The target is an Actinomycetes protein containing an AraC/XylS-type helix-turn-helix domain, and the binder is a nanobody.

Target sequence: MSIARHRQTRPDTAETSGAAELSASETAAEQAARLLTEAPERDWRLRDLAALVHLSVSQLGRVFAQRFGMPPMRYLAHVRARRLAELLVETDLPIGVAMSRVGWHSRGHAARQFTAIVGVSPSNYRRTAVDRTICSETNTRSSASPGSPATRPGAP

Starting nanobody: QVQLVESGGGLVQAGDSLRVSCAGSGFSFELMGLGWFRQAPGKEREFVASINIVGIAQYADSVRGRFTISRDNAESMMYLQMNSLKPEDTAVYYCAALDAQSLGNFRESDAAYWGQGTQVTVSS

Here is the predicted structure of the unmutated complex.
């Protein structure tokens, strides 16, 4: 069992180099994005993602940002935030359960990340969606909220 | 590469409506905030409207109630419906992709990518 070295020292082991393989590197970026989108709940580490698509961490960062406009882990946070927003509106899951479903296991961290991306807290996002629905039904084009006199102010 | 291409500008009369569009490509459109900015001749570029990744919109005071921003992630399109147009709305309108994890007003410096702009002219 003599494992001398690379088994292809004679053939050029650089068969995977060149511009066509840069297209494969762009494919690697697309593969990484699919992995993040399909399994956002997984405990992703940048090193593990890079290994799965056969790039170094540095290479993945460059080609991913060029292809998608942001680094991979920021991309993942955005995927998680969008899915959490959907869960908060479409289900009655407790917020902590919904956060865990998208891969956020620290409620404080998840709330900060969601708020940074979406602009409101998870609880406010859910409440605002419900309030918008209720207000649309009761708050027609007429001026006053329930219990207010009908005023026609010039103010905004 | 990232591209943003506006369309739908033109010449209209005061009181008219116009819809401008922005097509995005080369980035994950659905994962970025988007915005409209405008620049009138001799003035600085100013914020008009923005829409975040979950559809929450913000508007400049000068256009609130008259303009509506929207996005169609499936088609990678953003729109600005402009109603009750006024001569002071005359400007080049730019779409922008905002790489913002910020709360509050979007500023010109918050845009990561810009389109080339589309002219909107409102005659009195």

The site is mostly helical. One part includes target F68, R74, Y75, H78, V79 and R82, with G69 and M70 in a loop. The other includes target A116, I117, V118 and Y125, with G119 in a loop. Numbering runs sequentially along each chain and follows no antibody scheme. All structures and effects on binding are computed predictions, not measurements.

In the starting binder, CDR1 sets L31 against target Y75, H78 and V79. CDR2 covers target I117, V118 and Y125, while D99 in CDR3 forms a salt bridge with target R74. This design is the initial running best, and each variant is built on and compared with the running best of the moment.

The first variant, L31I/V54F, greatly reduces predicted binding. Isoleucine moves the branch point of a side chain that lies against the target's Y75 helix, and phenylalanine adds bulk where binder V54 meets target V118 and Y125. Either could spoil a close fit, but no reliable pose is available to show it.

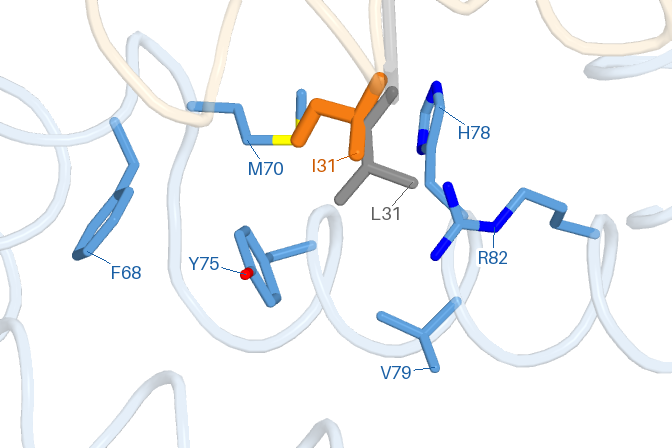
L31I is overlaid on the earlier pose, with the old side chain gray, the new one orange, and target residues, including Y75, H78 and V79, blue. Only one of the repeated predictions is pictured each time, with dashes for its possible hydrogen bonds; a bond that most other predictions lack is treated as absent in the text.

With E30S/S102W, predicted binding is sharply reduced. Binder E30 lies against target R82, and serine has neither its reach nor its complementary charge. In CDR3, a large ring replaces a serine that only grazes target A116. The new contacts are uncertain.

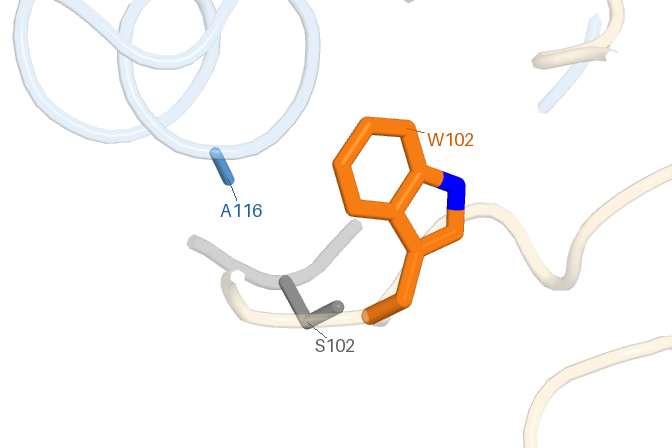
S102W is laid onto the earlier pose beside target A116.

S28R/I56V also greatly reduces predicted binding. Binder S28 brushes target F68 and Y75, where a long cationic side chain may fit poorly, and valine trims the side chain resting on target Y125. Without a dependable pose, both explanations remain inferences.

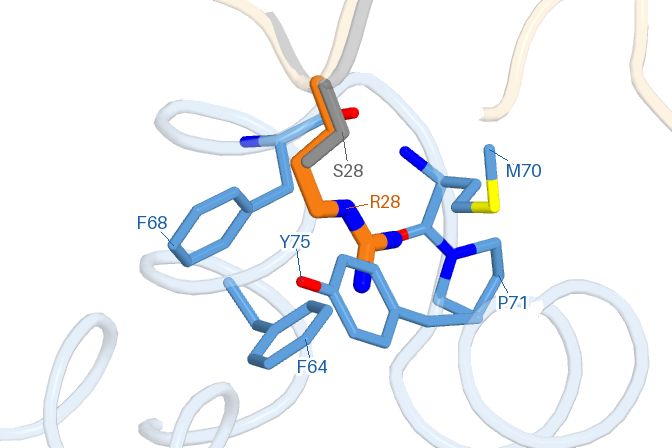
S28R is superimposed on the earlier pose near target F68, M70 and Y75.

Predicted binding is greatly reduced for S28W/L31W/Q101W. Two tryptophans enter CDR1 positions facing target Y75, and the third replaces a CDR3 glutamine lying against target R74, H78 and A116. Crowding is plausible, although the variant cannot be placed reliably.

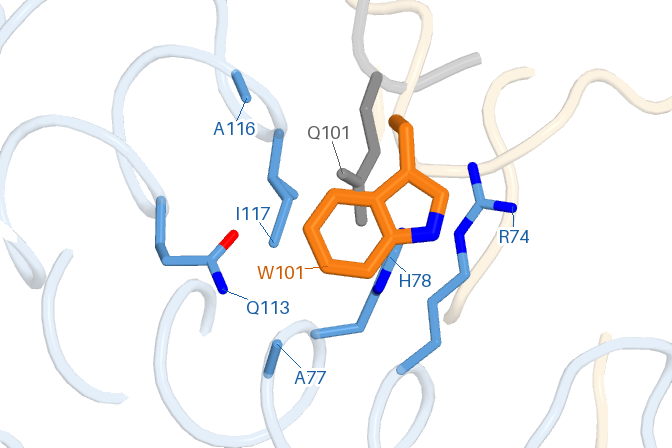
Q101W is overlaid on the earlier pose among target R74, H78, A116 and I117.

S28N/L31G reduces predicted binding and leaves the pose uncertain. Asparagine enlarges the binder residue beside target F68, while glycine removes the side chain covering target Y75, H78 and V79. Lost hydrophobic packing is a likely cost.

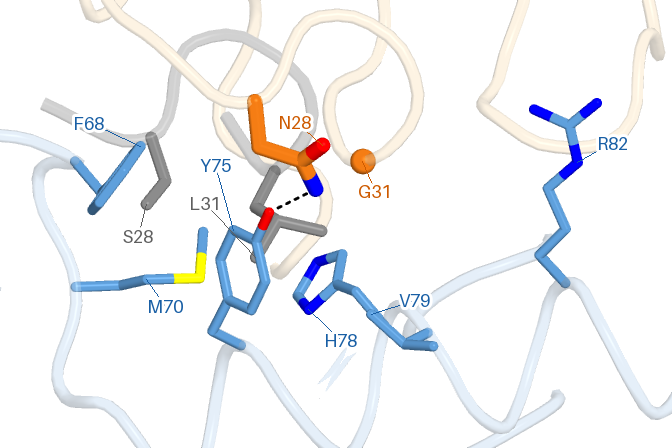
L31G and S28N appear with target F68, Y75, H78 and V79.

For I53F/V54E/Y113N, predicted binding is strongly reduced. The edits enlarge the binder residue on target I117, put a charge where valine meets target V118 and Y125, and remove a CDR3 ring near target G69. Burying glutamate on a nonpolar patch could be costly, but no trustworthy pose confirms this.

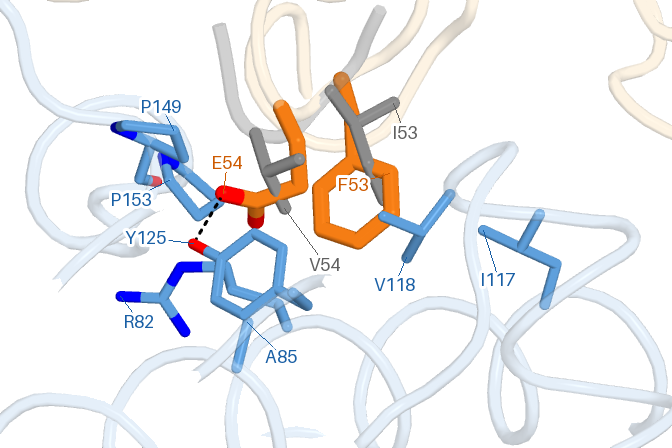
V54E and I53F are shown with target R82, I117, V118 and Y125.

D99Q/Q101I/L103G leaves predicted binding essentially unchanged. Binder Q99 gives up the salt bridge and only skims target G69 and R74. Binder I101 keeps R74 but loses target H78 and A116, and G103 loses leucine's packing on target G119. These starting CDR3 contacts therefore seem dispensable.

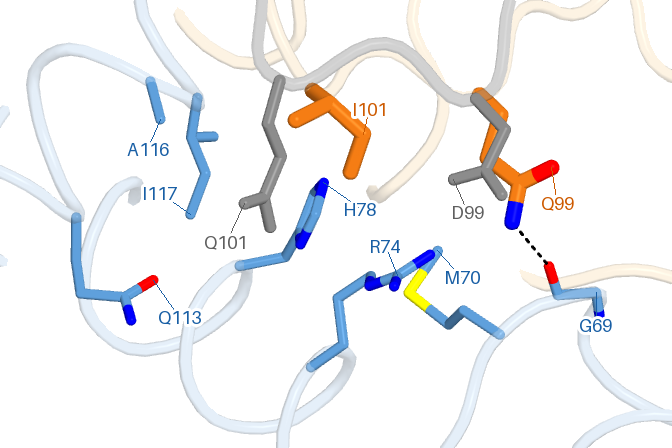
Q101I and D99Q are drawn with target G69, R74, H78 and A116.

E30D/N52Q reduces predicted binding. Both edits preserve chemistry but alter length, shortening the acid beside target R82 and extending the CDR2 amide that hydrogen-bonds to the backbone of target V118. Reach may matter here, though the new geometry is unresolved.

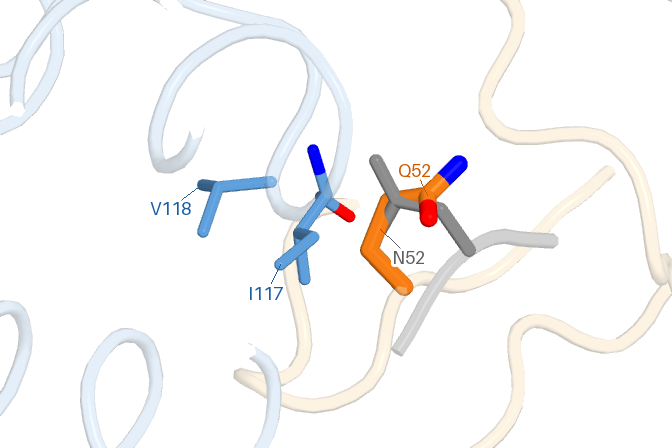
N52Q is shown beside target I117 and V118.

With S28R/E30Q, predicted binding is greatly reduced. CDR1 gains a positive charge near target Y75 and loses a negative one beside target R82. That shift may suit an arginine-bearing helix poorly, but the variant has no reliable placement.

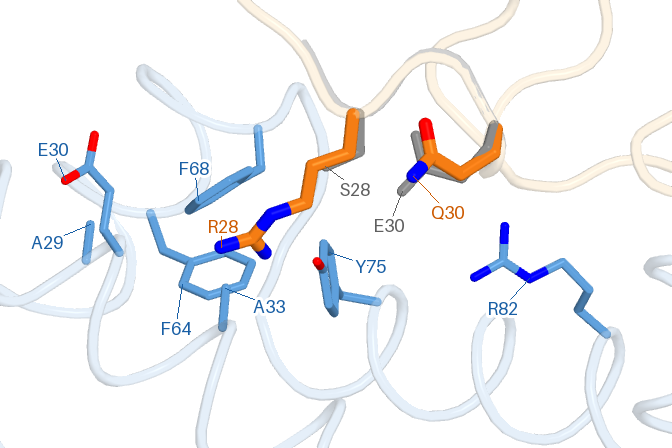
S28R and E30Q are laid onto the earlier pose near target F68, Y75 and R82.

L31M/I53D brings a large reduction in predicted binding, with no clear pose. Flexible methionine replaces the leucine on the target's Y75 helix, and aspartate replaces the isoleucine on target I117. As with V54E, a charge in the nonpolar face of CDR2 is a reasonable suspect.

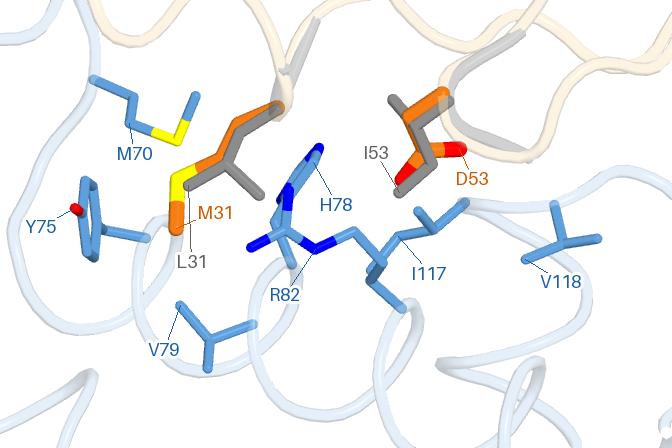
L31M and I53D are overlaid on the earlier pose with target Y75, H78, V79 and I117.

Predicted binding is about unchanged by E30Y/L103K/Y113T. Binder Y30 still rests on target R82, suggesting that a negative charge is not essential there. Binder K103 and T113 make no lasting contact, while Q1 gains target R67 and F27 gains target A33 and F68, perhaps in compensation.

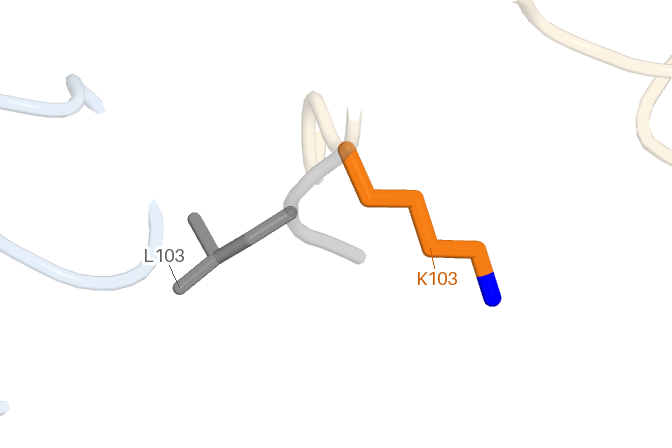
L103K is shown with the old binder laid onto the new pose and no target residue near enough to draw.

G26Y/N52H reduces predicted binding. Tyrosine replaces a CDR1 glycine that lightly touches target R67, possibly restricting the loop, and histidine may not reproduce asparagine's hydrogen bond to target V118. The pose is too uncertain to tell.

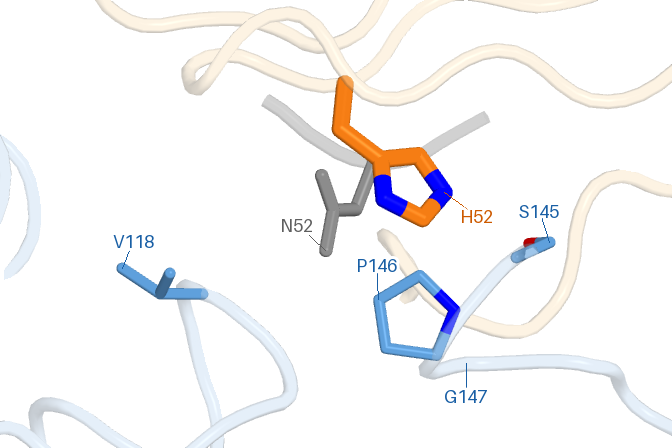
N52H appears with target V118, S145, P146 and G147.

S28T/S102D/L103I leaves predicted binding effectively unchanged. The pose shifts and binder T28 settles against target Y75, while D102 still grazes target A116 and I103 retains target G119. The starting design remains the running best, with no edits carried forward so far.

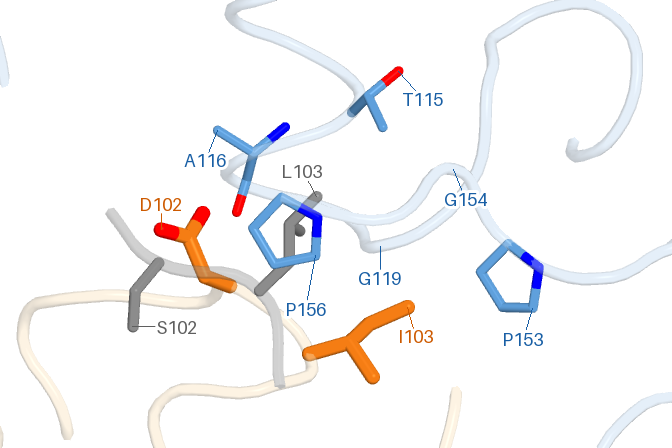
L103I and S102D are drawn with target T115, A116 and G119.

A100F/S102P improves predicted binding. The new side chains explain little directly, since binder F100 only brushes target A116 and I117, and P102 loses serine's slight contact with A116. However, the pose shifts and hydrogen bonds involving backbone atoms appear, from binder E30 to target R82, binder D99 to target H78, and binder Q101 to target A116. Proline's rigidity or phenylalanine's bulk may reshape CDR3. Both edits enter the running best.

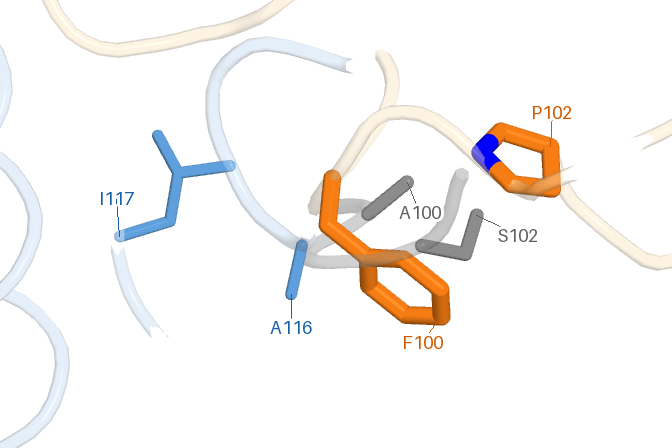
A100F and S102P are shown near target A116 and I117, with the old binder laid onto the new pose.

With I56S/Y113H, predicted binding is greatly reduced. In the running best, binder I56 lies on target Y125 and Y113 now presses on target G69. Smaller, more polar replacements may loosen both ends of the interface, although their contacts cannot be established.

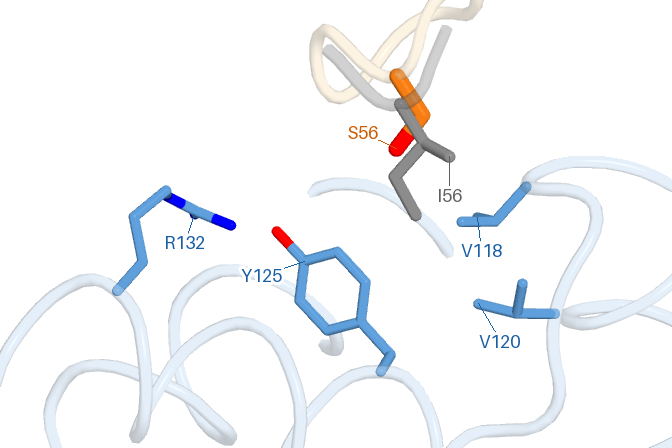
I56S appears with target V118, V120, Y125 and R132.

Predicted binding is improved by Q101T/L103P. Binder T101 keeps the backbone-to-backbone hydrogen bond with target A116 and the packing on G119, and exchanges contact with target V118 for a hydrogen bond to the I117 backbone. Binder P103 has no lasting contact but may stiffen the loop. Elsewhere, binder F100 settles on target R74 and A116, and F27 on target F68. Both edits are carried forward.

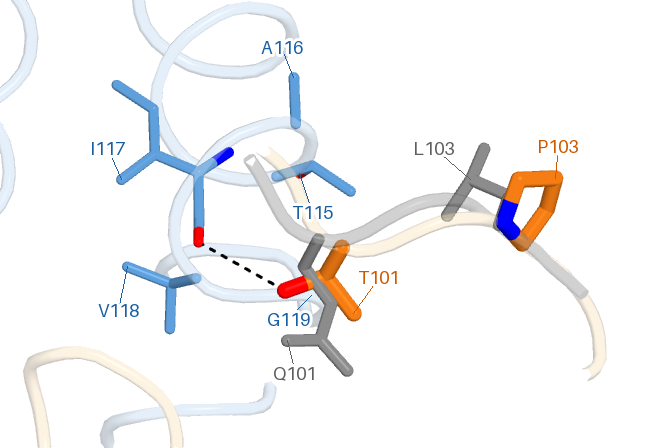
Q101T and L103P are drawn along target T115 through G119.

A57T/D99Q/N105E greatly improves predicted binding. Binder Q99 trades the salt bridge for a hydrogen bond to target R74 and keeps the backbone bond to target H78. It also reaches the target loop, bonding to the G69 backbone and lying against M70. Glutamine is longer than aspartate and can donate hydrogen bonds, which suits a backbone carbonyl. Binder positions 57 and 105 make no stable contact before or after, so D99Q is the likeliest contributor, though it is not isolated. Its earlier appearance in an unchanged variant suggests that any benefit depends on the surrounding loop. All three edits are kept.

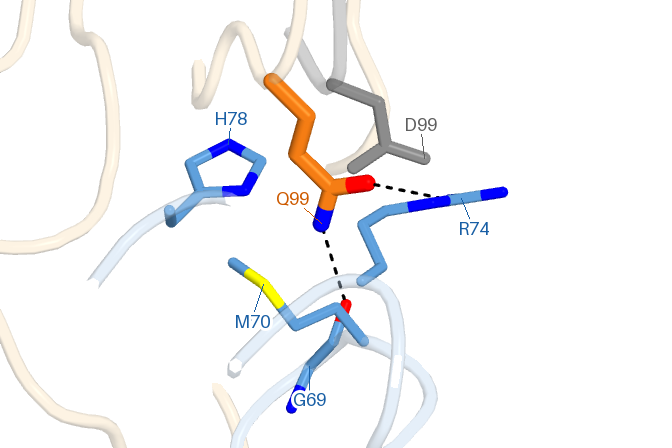
D99Q is shown with target G69, M70, R74 and H78.

The overall best design carries A57T/D99Q/A100F/Q101T/S102P/L103P/N105E. Its predicted binding is greatly improved over the start, and its interface is modelled with confidence.

Final nanobody: QVQLVESGGGLVQAGDSLRVSCAGSGFSFELMGLGWFRQAPGKEREFVASINIVGITQYADSVRGRFTISRDNAESMMYLQMNSLKPEDTAVYYCAALQFTPPGEFRESDAAYWGQGTQVTVSS

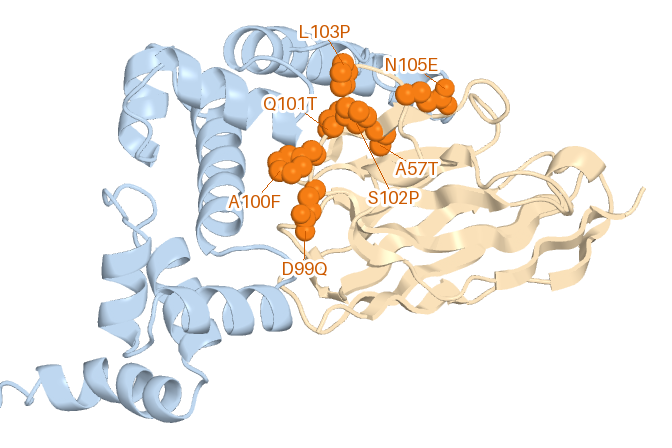
The whole final complex shows the target in pale blue, the binder in pale orange, and the side chains that differ from the start as orange spheres.

Against this target, the predictions favor moderately sized aliphatic side chains on the nonpolar patches: binder L31 on target Y75, H78 and V79, and binder I53, V54 and I56 across target I117, V118 and Y125. Around these, they favor a small hydroxyl residue at binder 28, a side chain at 30 long enough to lie against target R82, and asparagine at 52 for the target V118 backbone. Aromatic binder F27 and Y113 meet target F68 and G69.

In CDR3, the predictions favor hydrogen bonds to the target backbone from Q99 and T101, with F100 packed between them and prolines at 102 and 103. They disfavor variants that put acids or large rings at binder 53 and 54, place arginine or tryptophan at 28, shorten I56, or replace L31 or N52. Because these edits all come in combinations, each warning about a single position is an inference.